# Shaping a minibinder against a Pseudomonas Rieske protein

The target was a Rieske (2Fe-2S) protein from Pseudomonas: MNTAREVATDAPYIDVMAAADLPPGTQCVHVIGTRRVLLCHPQGQGIFAVSDMCPHARQPLSGGTMNGSSITCLKHGARFDLGNGQPLNGVCKKALQTFEIRIRDERIEVFLPVAP

The starting design was a 72-residue minibinder: MPYVLKKESTGKYAIYRVDYDTGEETLFARFTMDENLSPDEAAGIKLHVFTEGDYTQVYFRYDGKLFEIDLN

Modelled complex:
């Protein structure tokens, strides 16, 4: 039987990169464990972390067009909300995996535990 | 994202995976904890599910605390 246990609130955060290295309008892919994570900093918005894999086409999302808090996959035009992963335009019916982020000590940290 | 937590009994809970297209719920995991949530509190839990190979970890926040479940 599985048991839930209390853990430190910082435990699942992974330090990824300096926030200054992801200026507005830019994206960056990081491999964390076995996952490709896309960090997005759209103009006039905060920073978001999402899976780099479009959920339907299994194609990289990196390089996709950002507009407000959305990103559009270049290959098939699926559009997703970067904050909650919801598909926005009917091209894909599956949600994009998102990850919580925080800025601490000028570093981007992503809520993404890795297997031991 | 499409996971829901349901209370089964005092200290016993089940996580269901929800099919995005059909709404079908399938049992994903069961777990225990000392905390006794009401059914409404359980339904309000946001689950963070991370799978890497055969290893799955689940996180959720309740009462200002962070909880972890390791599923192997």
């Amino acid at each position: 039987m599985n048991t839930a246990r209390e853990v430190a609130t910082d435990a699942p955060y992974i330090d990824v990169m300096a926030a200054a290295d992801l200026p507005p309008g830019t994206q960056c892919v990081h491999v964390i464990g076995t996952r490709r994570v896309l960090l997005c900093h759209p103009q006039g918005q905060g920073i978001f972390a999402v899976s780099d894999m479009c959920p339907h086409a299994r194609q990289p999302l990196s390089g996709g067009t950002m507009n407000g808090s959305s990103i559009t996959c270049l290959k098939h035009g699926a559009r997703f909300d970067l904050g909650n992963g919801q598909p926005l335009n009917g091209v894909c019916k599956k949600a994009l995996q998102t990850f919580e982020i925080r800025i601490r000590d000028e570093r981007i940290e992503v809520f993404l535990p890795v297997a031991p | 994202m499409p996971y829901v937590l349901k209370k089964e009994s005092t200290g016993k809970y089940a996580i269901y995976r929800v099919d995005y297209d059909t709404g079908e719920e399938t049992l994903f995991a069961r777990f225990t904890m000392d905390e006794n949530l009401s059914p409404d509190e359980a339904a309000g839990i946001k689950l963070h599910v991370f799978t890497e190979g055969d290893y799955t970890q689940v996180y959720f926040r309740y009462d200002g605390k962070l909880f972890e479940i390791d599923l192997n």

The site had two main parts. The target's N-terminal segment, M1 to V7, made backbone hydrogen bonds with binder strands 3 and 6. Binder strands 4 and 5 covered a hydrophobic patch formed by target P12, F99, F111, L112 and P113, with target T34, R35 and E100 at its polar rim.

All structures and effects on binding described here were inferred by computation, not measured. Each design added substitutions to the incumbent, the best binder so far, and was compared with it.

## Strand 4 and the polar rim

Design 1 combined E52D and F67Y and was predicted to be neutral. The shorter aspartate still hydrogen-bonded to target T34 but lost the bond to its backbone. On strand 6, tyrosine lay against target R5 and E6 as phenylalanine had. The starting design remained the incumbent.

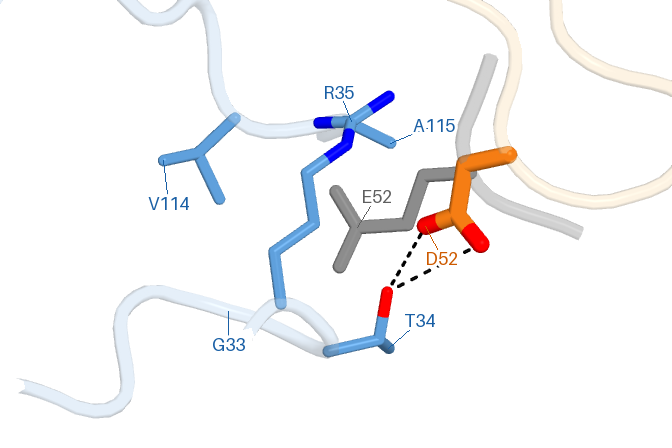
E52D near target T34, R35 and A115, with the old side chain gray, the new one orange and target residues blue. Throughout, dashed lines are the polar contacts of just the one model drawn; only those that persist from model to model count as bonds in the text.

T51W with E52Q was predicted to be deleterious. Tryptophan added packing and a backbone hydrogen bond to target Q97, but glutamine lost the bonds to target T34, and binder Q57 left target P113. The new contacts apparently did not repay those losses.

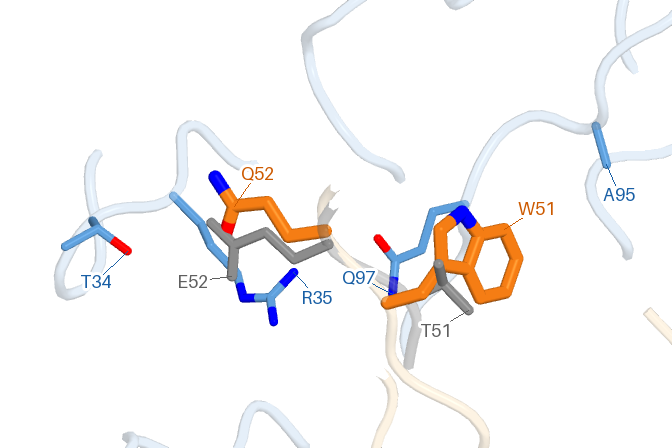
T51W and E52Q near target T34, R35 and Q97, with the old binder laid onto the new pose.

Pairing E52D with K65T was predicted to be deleterious. Threonine kept lysine's contact with target E6, but this time aspartate only grazed target T34, and binder L66 lost target P12. Since E52D had been tolerated earlier, its effect could not be read apart from its partner.

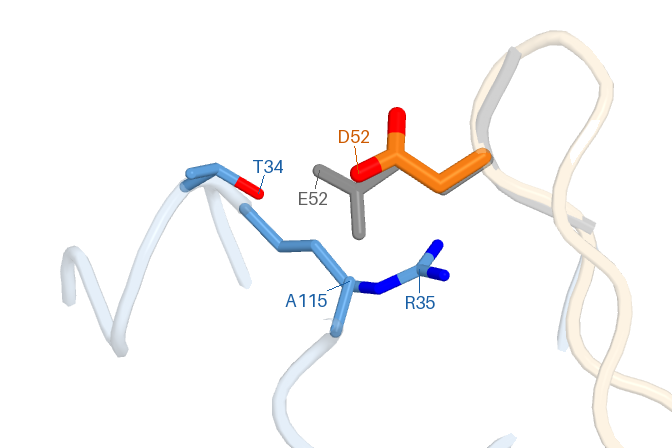
E52D near target T34, R35 and A115, with the old binder laid onto the new pose.

## The loops and strand 3

Y20P and M33A, both in loops, were together predicted to be beneficial. Proline gave up tyrosine's packing against target P87, and alanine only brushed target A4, where methionine had rested. Meanwhile, binder T32 gained a hydrogen bond to target T3. Smaller loop residues may have let strand 3 settle against the target's N-terminus. Both were carried forward in the new incumbent.

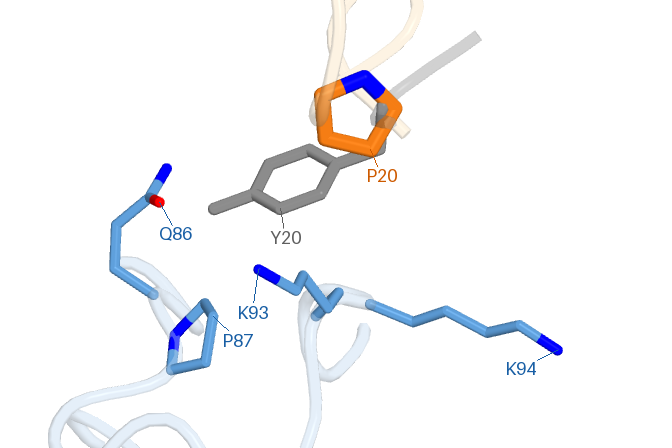
Y20P beside target Q86, P87, K93 and K94.

Design 5 carried D21E, T32S, K65D and L71Y and was predicted to be strongly deleterious, with no reliable placement on the target. Binder T32 had gripped target M1 to A4, K65 had met target E6, and L71 had met target N2. Losing threonine's strand-favoring branch could have contributed, though no substitution was isolated.

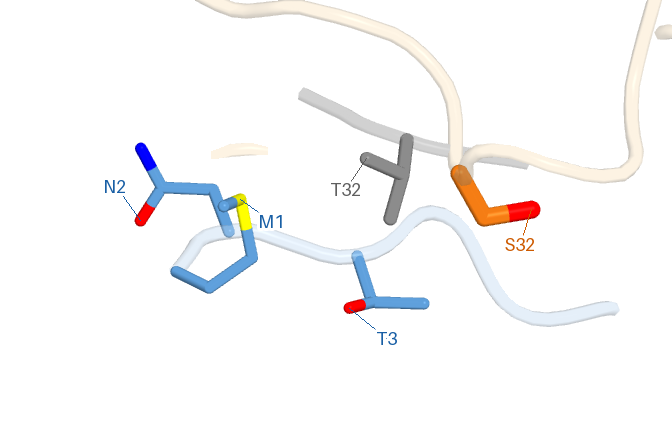
T32S near target M1, N2 and T3, with the variant laid onto the earlier pose.

## The hydrophobic patch and strand 6

F50L plus K65F was predicted to be strongly deleterious, leaving the binding mode uncertain. On strand 4, F50 had spanned target F99, F111, L112 and P113. Leucine may have been too small to replace that ring, although the new phenylalanine at binder position 65 could also have mattered.

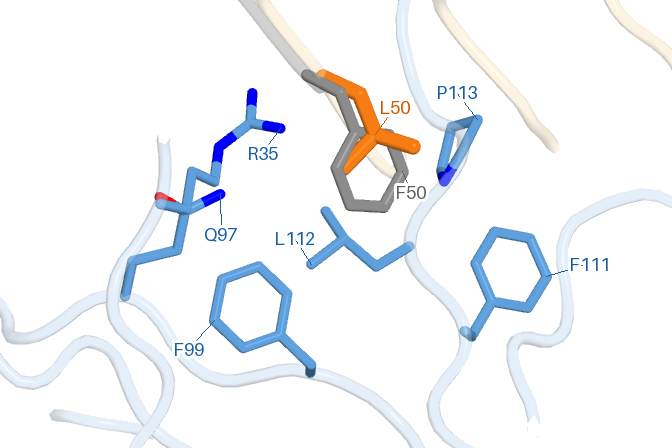
F50L near target F99, F111, L112 and P113, with the variant laid onto the earlier pose.

R30Y and E68I were jointly predicted to be strongly deleterious. Both positions kept their backbone hydrogen bonds, but isoleucine traded glutamate's salt bridge with target R5 for nonpolar packing that reached target F111. The binder shifted, its F50 leaving target F111 and L112 and its T51 releasing target R35. The added hydrophobic contact seemed to come at the expense of the existing fit.

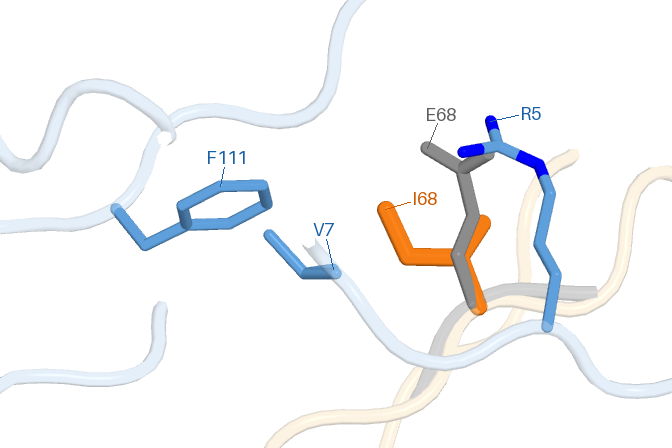
E68I near target R5, V7 and F111, with the old binder laid onto the new pose.

The alanine pair F50A and L66A was predicted to be strongly deleterious, and no dependable complex emerged. From strand 6, L66 had nestled against target V7, T9, P12 and F111. Cutting both side chains to methyl groups probably removed much of the interface's buried hydrophobic surface.

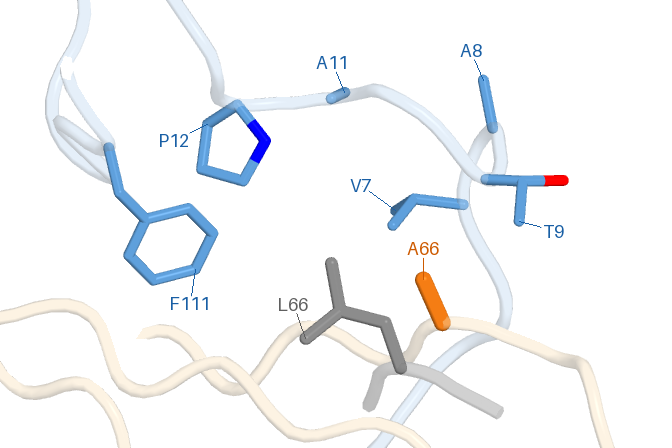
L66A among target V7, T9, P12 and F111.

Design 9, with H48L, E68D, I69L and L71I, was predicted to be strongly deleterious. L48 gained contact with target F111, and I71 stayed against target N2. However, D68 lost target V7 despite keeping the salt bridge, and L69 loosened from target A4. Binder T32 and E52 also lost hydrogen bonding. Even these conservative strand 6 substitutions may have spoiled a fit that depended on length and branching.

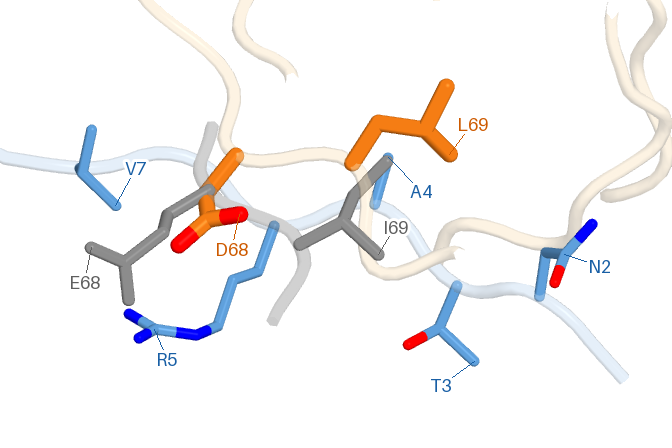
E68D and I69L alongside target A4, R5 and V7.

Combining K46S with E68D was predicted to be strongly deleterious, and the binder could not be placed with confidence. Loop residue K46 had only skimmed target E100, whereas E68 had engaged target R5 and V7. Shortening glutamate was therefore the likelier cause, though it was never tested alone.

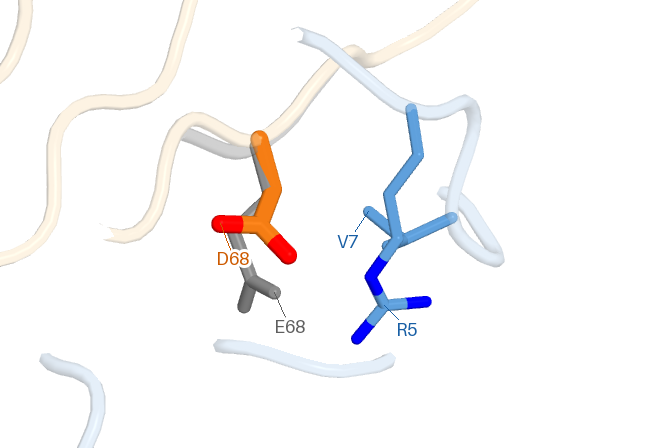
E68D near target R5 and V7, with the variant laid onto the earlier pose.

## The aromatic residues of strands 4 and 5

F50A with F60I was predicted to be strongly deleterious and gave no trustworthy pose. F50 had covered the hydrophobic patch while F60 had rested on target A4, so removing both rings plausibly weakened both parts of the site.

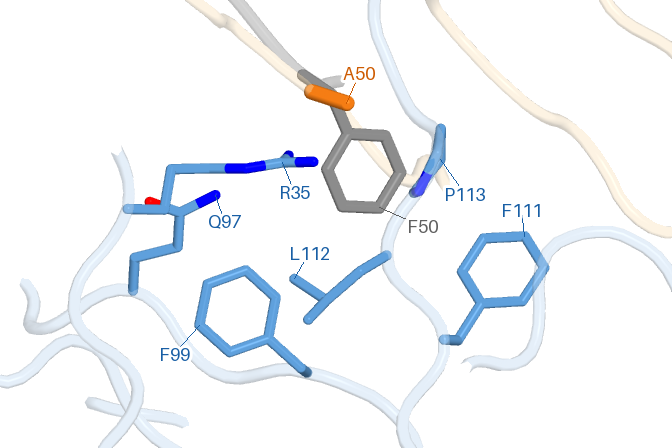
F50A facing target F99, F111, L112 and P113.

Design 12 brought together D21E, F50S, Y59W and F60S and was predicted to be strongly deleterious. Its docking was unresolved. Small, polar serines were probably poor replacements for the phenylalanines, and tryptophan may have crowded tyrosine's place against target P12, F111 and P113.

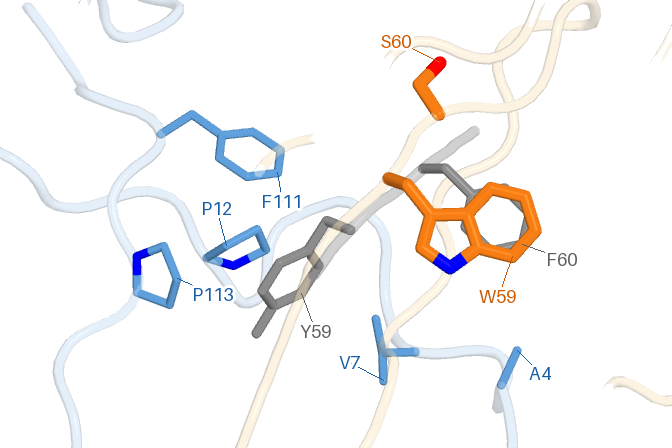
Y59W and F60S near target A4, P12, F111 and P113, with the variant laid onto the earlier pose.

The set A33G, Y59L, D70E and N72D was predicted to be strongly deleterious, again without a credible complex. Binder positions 33, 70 and 72 had made only glancing contacts. That pointed toward the loss of Y59, whose flat ring suited the target's prolines and F111, although glycine's flexibility could have contributed.

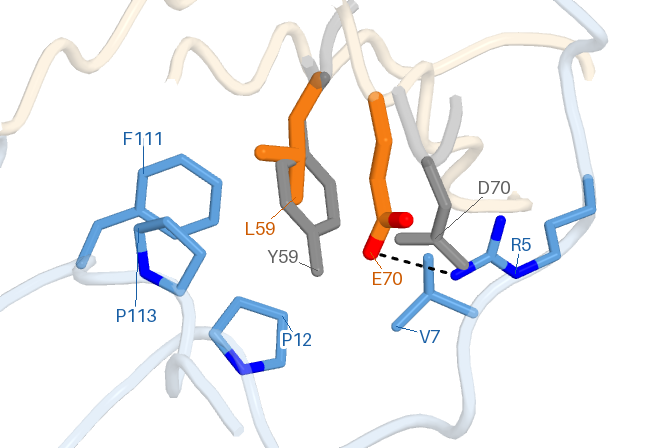
Y59L and D70E with target R5, P12, F111 and P113.

## Along the sheet and its flanking loops

D21Y and E68Y were together predicted to be strongly deleterious. Y21 hardly reached the target. Y68 kept the backbone pairing with target R5 and the contact with target V7, but could not form a salt bridge. Despite new polar contacts from binder T51 and R61, F50 lost target L112 and T51 lost target R35. As with E68I, a change on strand 6 seemed to disturb strand 4.

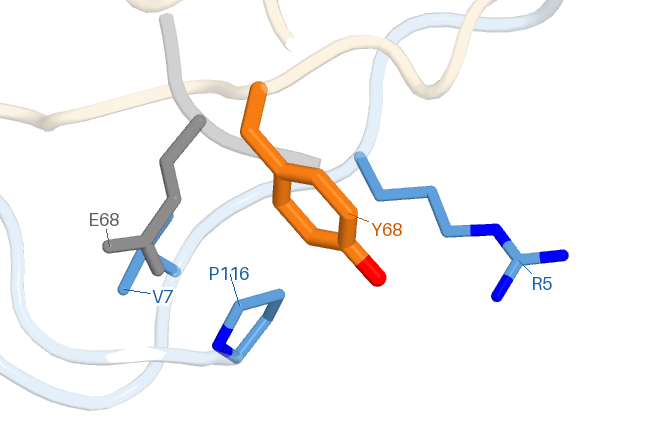
E68Y beside target R5, V7 and P116.

Design 15 contained P20D, R30E, F67Y and I69V and was predicted to be neutral, so the incumbent stood. D20 picked up target K94, while Y67 and V69 preserved the packing along the target's N-terminal segment. Position 30 bonded to target N2 through the backbone, which probably explained why charge reversal was tolerated.

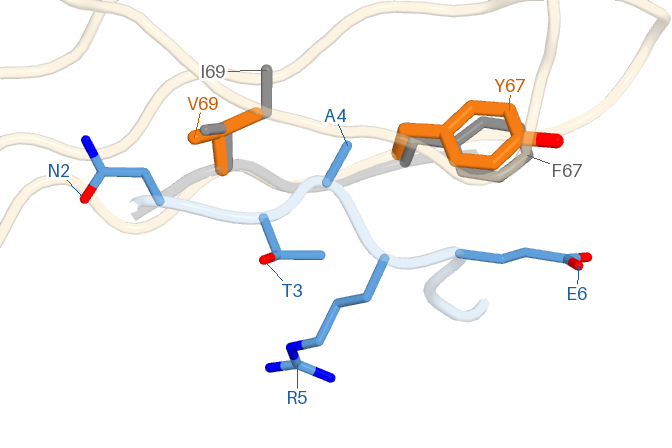
F67Y and I69V along target A4, R5 and E6.

Design 16 contained D34P, E35I, H48M and Q57V and was predicted to be beneficial. On strand 4, methionine kept histidine's contact with target E100 and also reached target F111. On strand 5, valine replaced polar glutamine against target P113. Both plausibly suited this hydrophobic surface, although P34 and I35, with little or no target contact, might have helped by shaping their loop. All four entered the new incumbent.

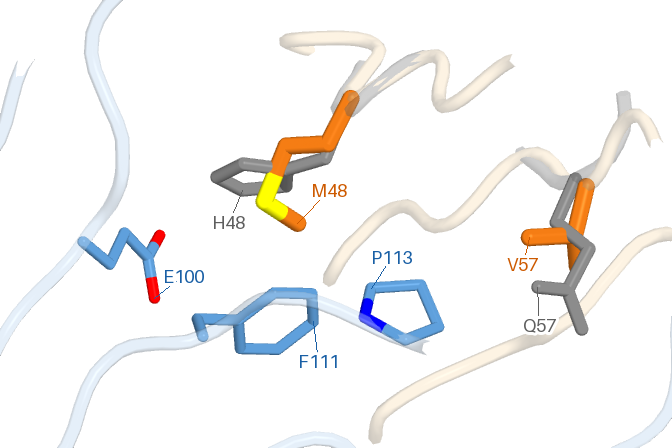
H48M and Q57V against target E100, F111 and P113.

## Around the target's N-terminal segment

F31Y with V49G was predicted to be strongly deleterious. The contacts did not explain this: position 31 still lay against target N2 and A4, and position 49 remained marginal to target Q97. Glycine may have destabilized strand 4, or the added hydroxyl may have fitted poorly.

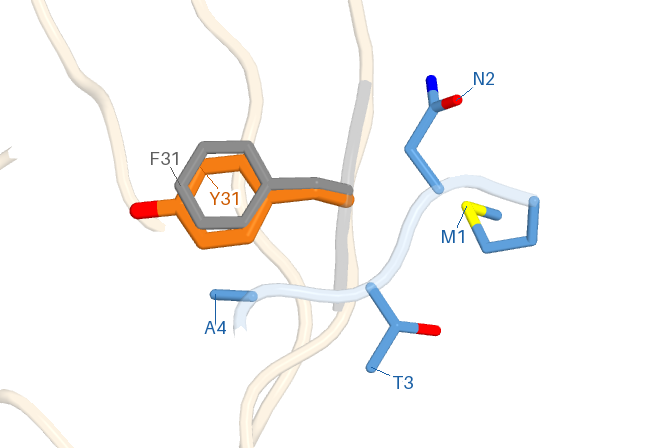
F31Y beside target M1 through A4.

F60W plus E68N was predicted to be deleterious. Tryptophan retained the contact with target A4. Asparagine kept the backbone bond to target R5 but lost target V7. Because this incumbent's E68 no longer showed a salt bridge, the result hinted that its reach mattered, though tryptophan's bulk was another possible cause.

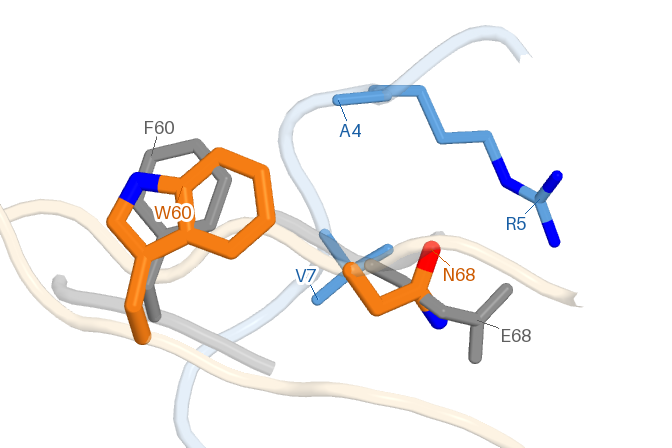
F60W and E68N near target A4, R5 and V7.

R30I and K65E were jointly predicted to be neutral and were not kept. Isoleucine preserved the backbone bond to target N2. Glutamate still rested against target E6 despite their like charges, suggesting that position 65 did not need to be positive.

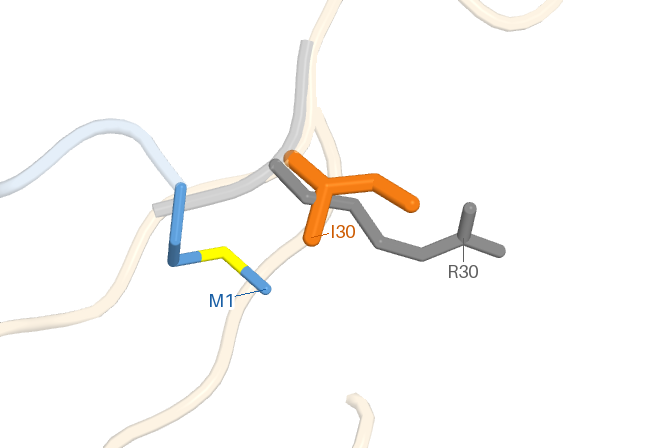
R30I next to target M1.

## What the target wants from a binder

The best binder was design 16, predicted to be far better than the start and modelled with a confident interface. It carried Y20P, M33A, D34P, E35I, H48M and Q57V: MPYVLKKESTGKYAIYRVDPDTGEETLFARFTAPINLSPDEAAGIKLMVFTEGDYTVVYFRYDGKLFEIDLN

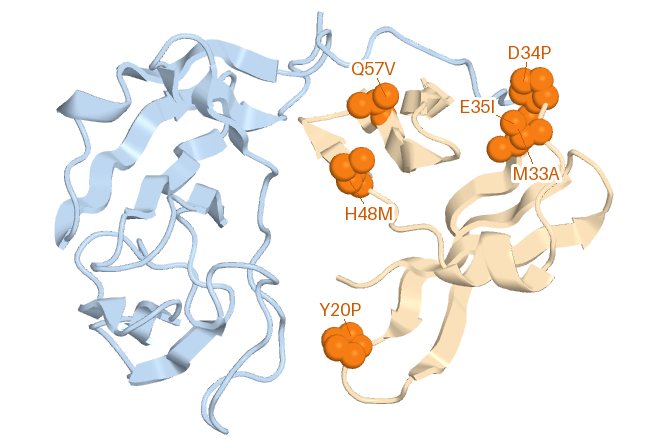
The final complex, with the target pale blue, the binder pale orange and side chains that differ from the start as orange spheres.

The predictions favored a binder that paired its backbone with the target's N-terminal segment through T32, L66 and E68 while covering the patch around target F111 and P113. That cover drew on aromatic rings at binder positions 50 and 59, leucine at 66 and, in the best design, nonpolar residues at 48 and 57. Binder phenylalanines 31 and 60 lay against target A4. Glutamate was favored at 68, where it reached target V7, as was a side chain at 52 that held its hydrogen bonding to target T34.

Binder positions 20, 30, 65 and 67 tolerated some variation. Although substitutions always came in groups, the predictions argued against shrinking F50, Y59 or L66, replacing F60 or E68, or putting glycine in strand 4. They favored extra hydrophobic contact where it left the backbone pairing and the existing fit intact.